# A nanobody against a Clostridium botulinum DUF6673 family protein

The nanobody covers a largely helical face of this DUF6673 family protein, along with a short strand and neighbouring loop. CDR2 supplies most of the contact, with help from CDR1 and CDR3. All structures and binding outcomes here are computed, not measured.

Target sequence: MLINNVEIEDLDLLDADVAERYQGALEKMEKAEKIETTNLSEIIRHECGKVFDFLNEVFGEGTDKKIFGNKTNYGECENAFKQLIDYANKEVKNITKKFK

Starting nanobody: EVQLVESGGGLVQPGGSLRLSCAASGFTISGYNMAWFRQAPGKEREFVAESFIFGSTLYGASVVGRFTMSRDDSKNTVYLQMNSLRAEDTAVYYCAAKKGGNIDGPFDYWGQGTLVTVSS

Predicted starting complex, target first:
Amino acid sequence: MLINNVEIEDLDLLDADVAERYQGALEKMEKAEKIETTNLSEIIRHECGKVFDFLNEVFGEGTDKKIFGNKTNYGECENAFKQLIDYANKEVKNITKKFK
Amino acid sequence: EVQLVESGGGLVQPGGSLRLSCAASGFTISGYNMAWFRQAPGKEREFVAESFIFGSTLYGASVVGRFTMSRDDSKNTVYLQMNSLRAEDTAVYYCAAKKGGNIDGPFDYWGQGTLVTVSS
């Protein structure tokens, strides 16, 4: 699959171990610390860090570096997360169709 | 039709508290940065707070420590808890929403505003 024009392995939600890692990563992101600050750069680093941890949990260590390099850009991180969630939602719909 | 509707404004004494609400309709706030702005008479619009999609909040220096923004995605609503109010907090308070992916872009949707008056 393509995330920000970087090829990574497809998310196989029919694999029980993959589905468990994906759901666990979503739960960790939901429970992650929420900070309050006047500092925009702190917000960007913190919010992007959630996306980095999510990608590395789902696809393995180093996935964040593969996609983003050394950059910490909020727009790129948000777009990457959205692309992955959209892909996962499409796969759930395809699975549901097959079981009709 | 997209709407943002602020409520909870009113007259309050210095040192008092108010809680503003902003109910969104026509879109789901979970994919948006939500923000509060304010405009006092004769002044430019001032940034108050912004809630990012993963829940962290950026505050303006003039309100940090006194105001708390929160969001309830299940009710499609954001809140501004205003404590230790001062006369300089007197303004029309606006709710705004910006679709994710463009942190530098303008806010796409704005509410009509709610008046907060802090006076003895």

Numbering is sequential along each chain, not an antibody scheme. Changed residues are always the binder's, and the partners they touch are the target's. Each variant is made from, and compared with, the working design, meaning the best so far.

## CDR2 across the helices and strand

The first variant has leucine in place of Phe52, which packs on target Ile43, Glu47 and Tyr74, and lysine in place of Tyr59, which lies against Glu36. Relative to the starting design, it is predicted to bind equally well and is not kept. Leu52 loses Glu47 but retains both hydrophobic partners, while Lys59 forms a salt bridge with Glu36. Gains and losses may cancel.

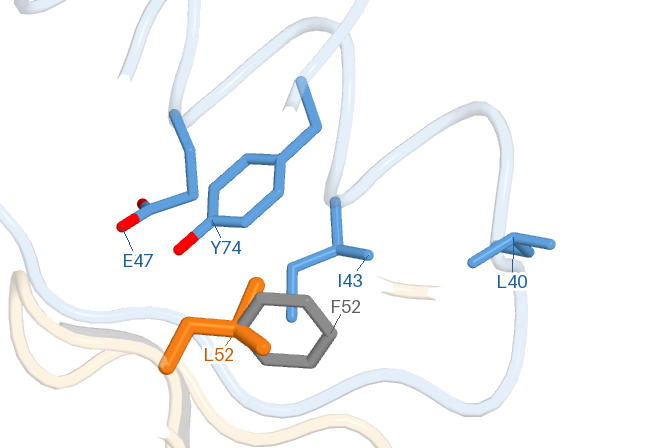
Leucine in place of Phe52 near target Ile43, Glu47 and Tyr74, with the old side chain gray, the new one orange and target residues blue. Here and below, any dashes link polar atoms that lie close in one sampled model; the text goes by what most predictions agree on, which may be fewer bonds.

Next, valine goes in place of Phe54, which packs on Met29, Glu47, Val51 and Phe81, and leucine in place of Ser56, which hydrogen-bonds to Glu47 and the Ile35 backbone. This is expected to weaken binding greatly. No reliable pose emerges; leucine lacks serine's hydroxyl and may be too bulky here.

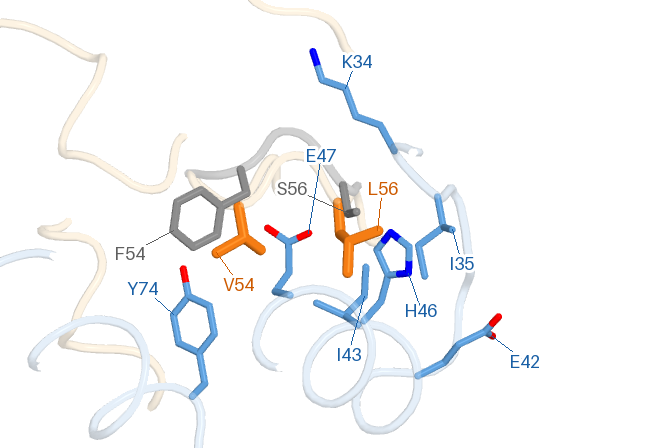
Leucine at 56 and valine at 54, overlaid on the earlier pose near target Ile35, Ile43 and Glu47.

Take asparagine in place of Phe54, in that same pocket, and serine in place of Gly101, whose backbone bonds to Glu78: a far worse binder, by prediction. Its placement is uncertain. A polar amide probably suits the greasy pocket poorly, though the serine may contribute.

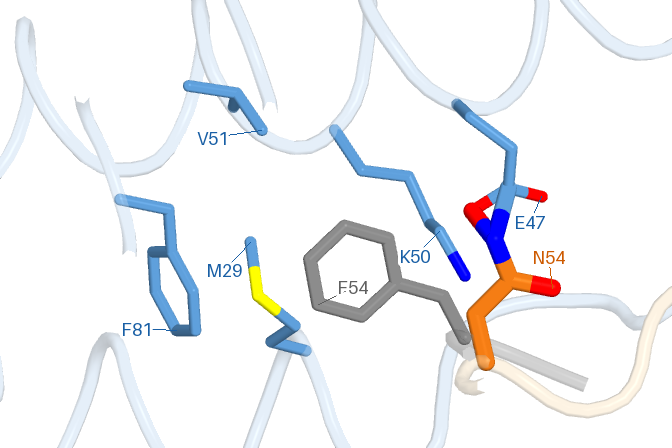
Asparagine in place of Phe54, near target Met29, Val51 and Phe81.

## The strand pairing and CDR3

Consider alanine in place of Thr57, which pairs backbone to backbone with Ile35 and Thr37, and tryptophan in place of Tyr59, which pairs with Thr37. Predicted affinity is neither raised nor lowered, and the working design stands. Both pairings survive, presumably because they need no particular side chain, and Trp59 adds a hydrogen bond to Glu36.

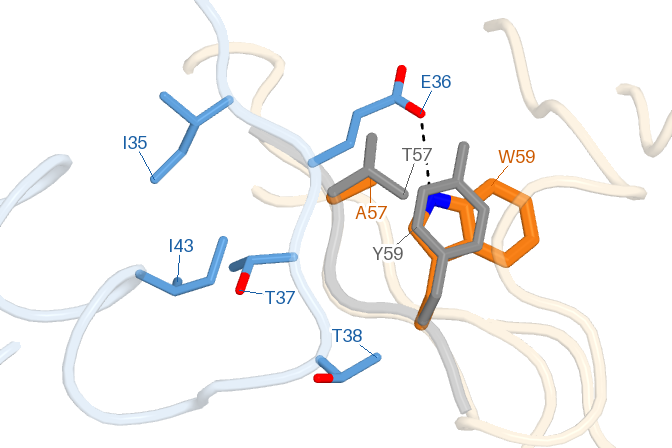
Alanine at 57 and tryptophan at 59, beside target Ile35, Glu36 and Thr37.

Another variant puts valine in place of Thr57, on that strand, and arginine in place of Gly100, which only grazes Glu78. The modelled effect on binding is favorable, and this becomes the working design. Val57 preserves the pairing, Arg100 makes a salt bridge with Glu78, and binder Asn33 switches its hydrogen bond from Tyr74 to Glu78. Charge complementarity is a plausible cause, though neither change is tested alone.

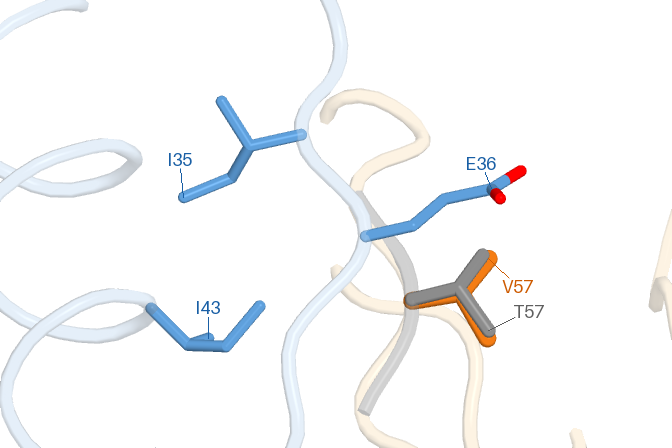
Valine in place of Thr57, near target Ile35, Glu36 and Ile43.

With tryptophan in place of pocket residue Phe54 and alanine in place of strand-pairing Val57, the predicted outcome is a large loss. Trp54 still occupies the pocket but gives up Lys50 packing and the backbone bond to Glu47, while Ala57 pairs normally. Since alanine was tolerated earlier, the oversized ring is the likelier cause.

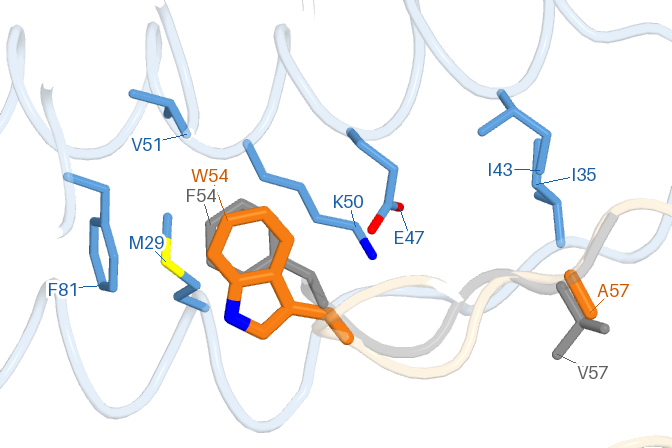
Tryptophan at 54 and alanine at 57, with target Met29, Ile35, Glu47 and Phe81.

Now alanine goes in place of Ser56, the partner of Ile35 and Glu47, and aspartate in place of Arg100, the partner of Glu78. This makes a poorer binder in the model. Ala56 packs in but lacks the hydroxyl bonds, and Asp100 hardly reaches the target. Replacing a salt bridge with like charges probably adds to the cost.

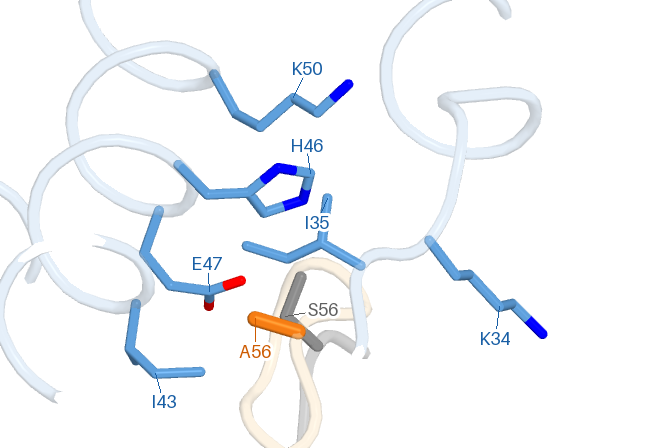
Alanine in place of Ser56, near target Ile35, His46 and Glu47.

## The hydrophobic centre and the CDR2 turn

Glutamate in place of Phe52, over Ile43, Glu47 and Tyr74, comes with leucine in place of Phe54, against Met29 and Phe81. The pair is expected to weaken binding sharply. The model finds no dependable pose, perhaps because an acid now faces Glu47 and a hydrophobic patch.

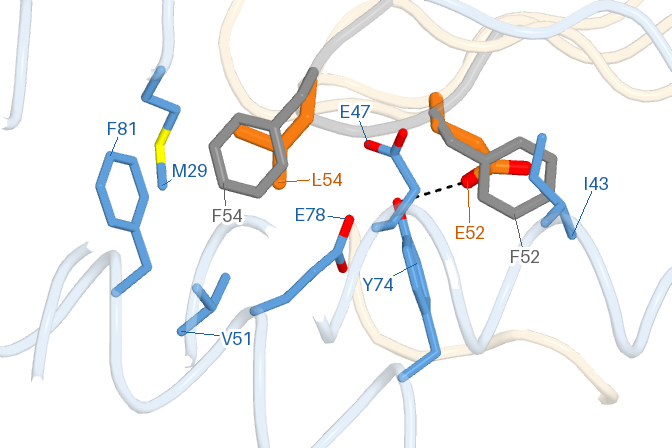
Glutamate at 52 and leucine at 54, near target Ile43, Glu47, Tyr74 and Phe81.

Try serine in place of Asn33, which bonds to Glu78, methionine in place of Phe52, on Ile43 and Tyr74, and glycine in place of Leu58, which covers Thr38, Asn39, Leu40 and Ile43. The prediction: a much worse binder. No pose is trustworthy. Glycine would strip away broad packing, but the three effects cannot be separated.

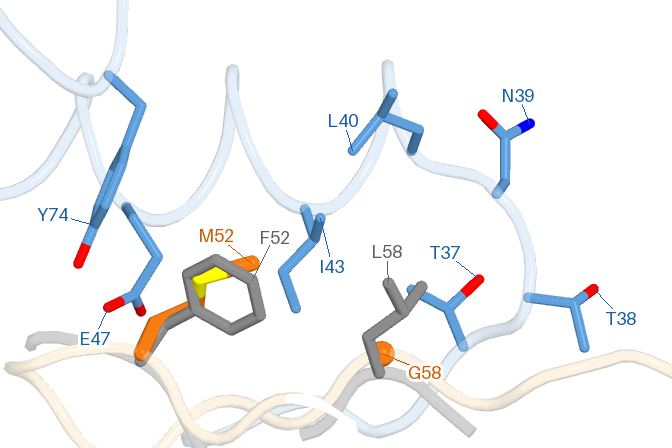
Methionine at 52 and glycine at 58, near target Leu40, Ile43 and Tyr74.

Consider methionine again in place of Phe52, on the same patch, with threonine in place of Ser56, between Ile35 and Glu47. Computed affinity falls steeply, and the binder finds no settled position. Threonine keeps a hydroxyl, so crowding from its methyl, or methionine's flexibility, may be responsible.

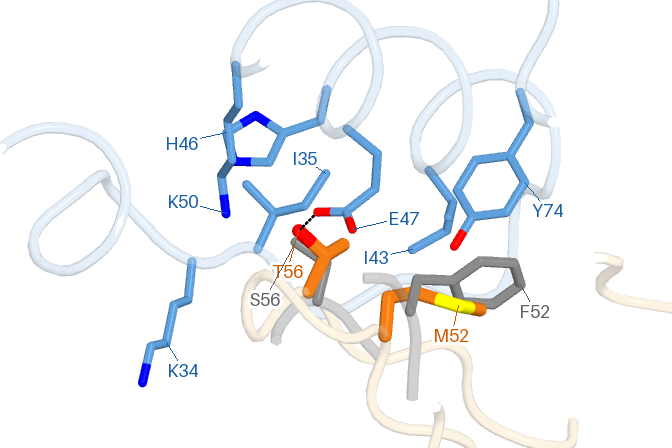
Threonine at 56 and methionine at 52, near target Ile35, Ile43, Glu47 and Tyr74.

With glycine in place of Phe52, against Ile43 and Tyr74, and histidine in place of Tyr59, against Glu36, the predicted effect is strongly detrimental. His59 keeps tyrosine's contacts, but Gly52 only brushes Tyr74, and neighbouring binder Ile53 loses its hold on that ring. This points to a need for hydrophobic bulk at 52.

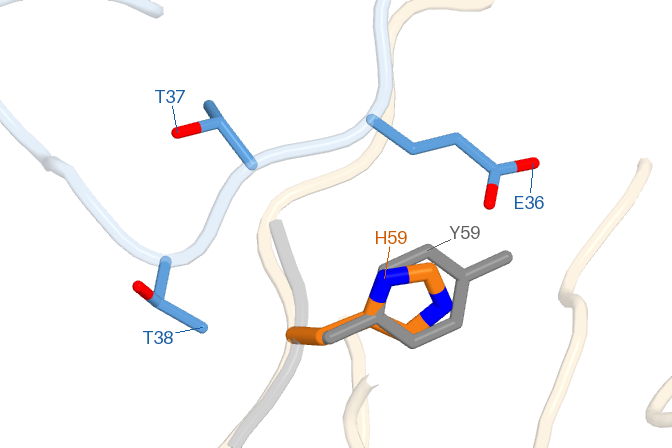
Histidine in place of Tyr59, beside target Glu36, Thr37 and Thr38.

Asparagine goes both in place of Ile53, which packs on Tyr74 and Glu78, and in place of Val57, on the strand. The modelled outcome against the working design is a loss. Asn57 keeps the pairing and adds a bond to Glu36, while Asn53 stops packing on Tyr74, suggesting that 53 prefers a nonpolar side chain.

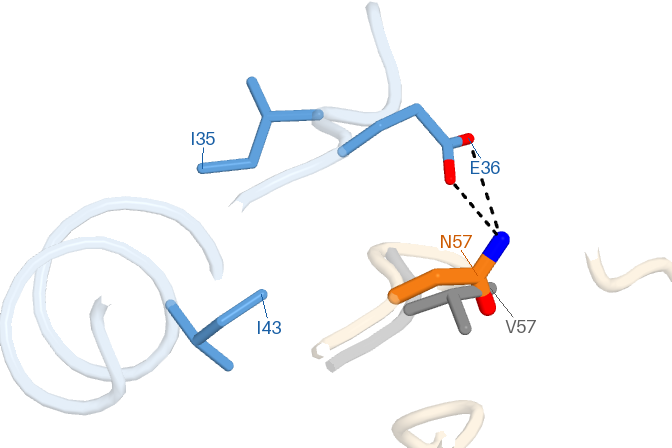
Asparagine in place of Val57, near target Ile35, Glu36 and Ile43.

Serine in place of Gly55, which skims Lys34 and Glu47, joins threonine in place of hydrogen-bonding Ser56. Together they make a far poorer predicted binder. With no convincing pose, the reason is a guess: this turn may need glycine's backbone freedom, or have little spare room.

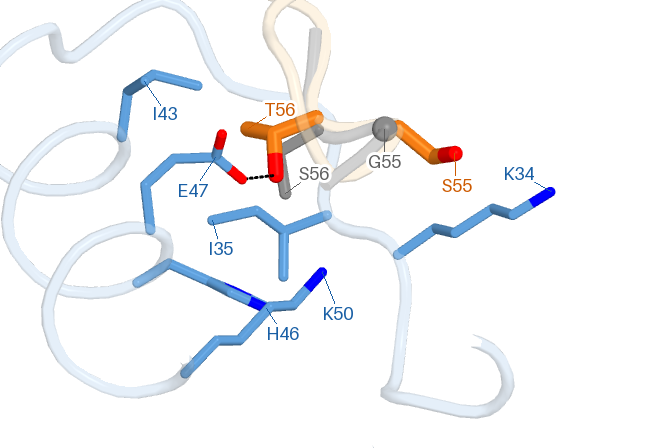
Serine at 55 and threonine at 56, near target Lys34, Ile35 and Glu47.

## The Phe81 pocket and the Glu78 rim

This variant has valine in place of Phe54, in the pocket, tyrosine in place of Arg100, on Glu78, and leucine in place of Ile103, on Tyr74. It is expected to leave binding as is, and is not adopted. Val54 loses Val51 and Phe81, but binder Ile53 picks up Phe81. Tyr100 packs on Glu78, and Leu103 adds Gly75. Repacking apparently compensates, so neither Phe54 nor the salt bridge is indispensable.

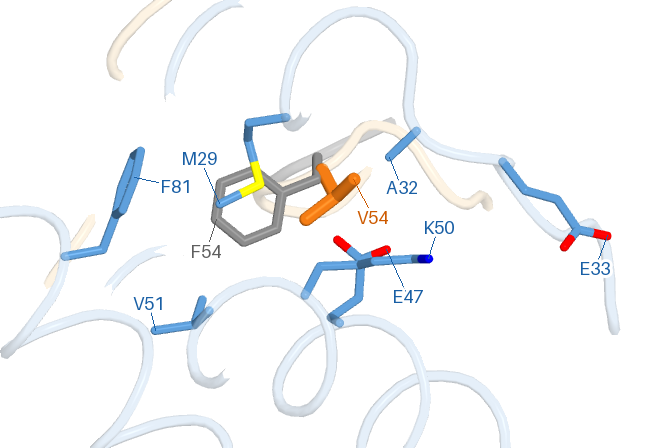
Valine in place of Phe54, near target Met29, Lys50, Val51 and Phe81.

Take leucine in place of Phe54, against Val51 and Phe81, and proline in place of Leu58, against Leu40 and Ile43: predicted to be a much worse binder. No pose is reliable. As a smaller hydrophobe can work at 54, proline distorting the paired strand is a reasonable suspect.

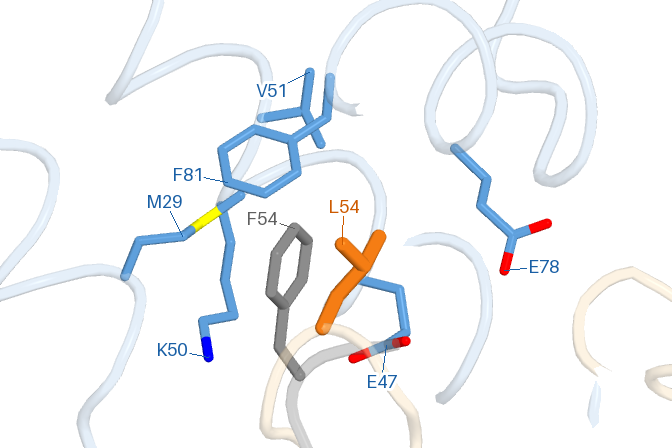
Leucine in place of Phe54, near target Met29, Val51 and Phe81.

Consider glutamine in place of Phe54, in the pocket, and leucine in place of Arg100, salt-bridged to Glu78. Predicted affinity is lowered. Gln54 makes only glancing contacts, and Leu100 packs on Glu78 and Lys82 without pairing charges. The poorly filled pocket probably matters, since uncharged tyrosine was accepted at 100.

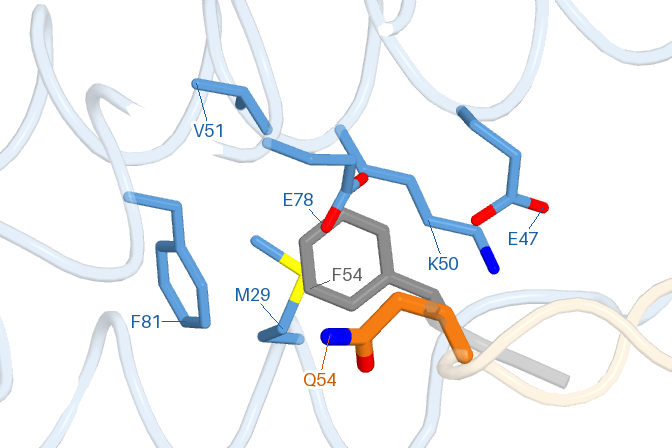
Glutamine in place of Phe54, near target Met29, Glu47 and Phe81.

Next come arginine in place of Asn33, which bonds to Glu78, leucine in place of Ile53, on Tyr74 and Glu78, and threonine in place of Asp104, which has no lasting contact. The computed effect is favorable, and all three enter the working design. Arg33 packs on Tyr74 and forms a salt bridge with Glu78, while Leu53 reaches Phe81 and makes a backbone bond to Glu47. Better charge matching and fuller packing could both contribute.

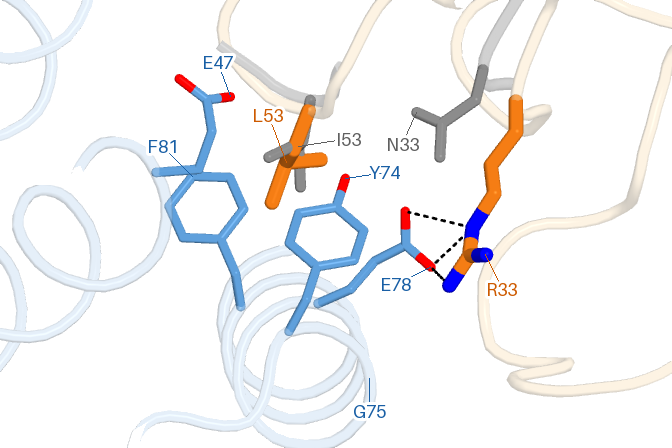
Leucine at 53 and arginine at 33, near target Tyr74, Glu78 and Phe81.

With phenylalanine in place of Asn102, which has no consistent partner, and threonine in place of Ile103, now only grazing Gly75, the predicted outcome is a gain, and both are kept. Phe102 packs on Gly75 and Glu76, while Thr103 makes no steady contact. The ring plausibly exploits the flat surface that glycine leaves on the helix.

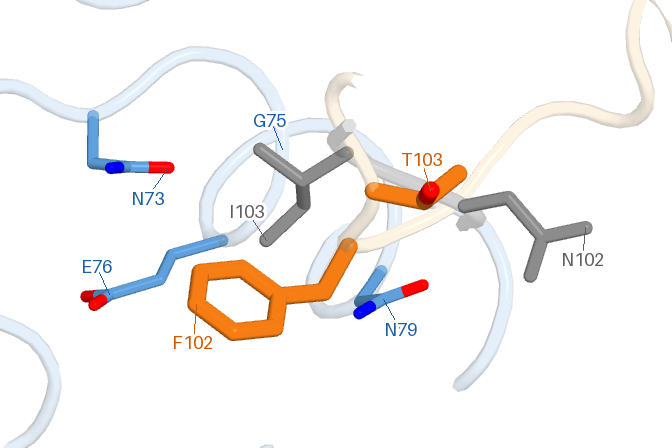
Phenylalanine at 102 and threonine at 103, with the old binder overlaid on the new pose, near target Gly75 and Glu76.

## The whole interface

The best design overall carries Arg33, Leu53, Val57, Arg100, Phe102, Thr103 and Thr104. It is predicted to bind far better than the start, with a confidently modelled interface.

Final nanobody: EVQLVESGGGLVQPGGSLRLSCAASGFTISGYRMAWFRQAPGKEREFVAESFLFGSVLYGASVVGRFTMSRDDSKNTVYLQMNSLRAEDTAVYYCAAKKRGFTTGPFDYWGQGTLVTVSS

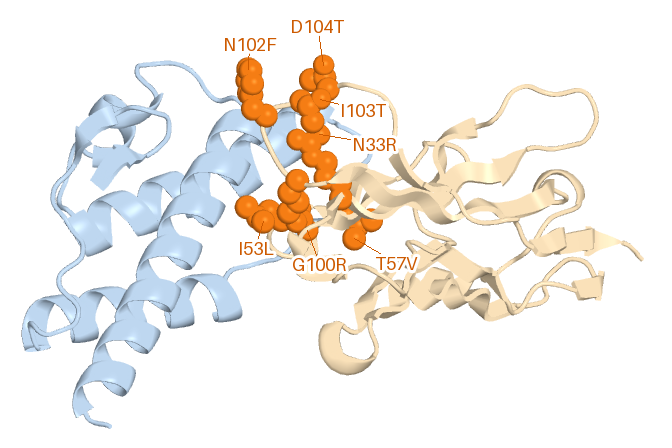
The final complex, with the target pale blue, the binder pale orange and side chains that differ from the start as orange spheres.

The predictions favor a hydrophobic CDR2: phenylalanine at binder positions 52 and 54, and leucine at 53 and 58, covering target Met29, Leu40, Ile43, Val51, Tyr74 and Phe81. They favor keeping small Gly55 and Ser56 beside target Glu47. Binder positions 57 and 59 pair with the target strand through their backbones and accept varied side chains. At the rim, the preferred combination is arginine at 33 and 100 facing target Glu78, Gly101 bonding to it through the backbone, and an aromatic at 102 over target Gly75.

Because changes came in groups, the cautions are inferences: avoid polar side chains at 52 to 54, glycine at 52, tryptophan at 54, extra bulk at 55 or 56, glycine or proline at 58, and an acid facing target Glu47 or Glu78.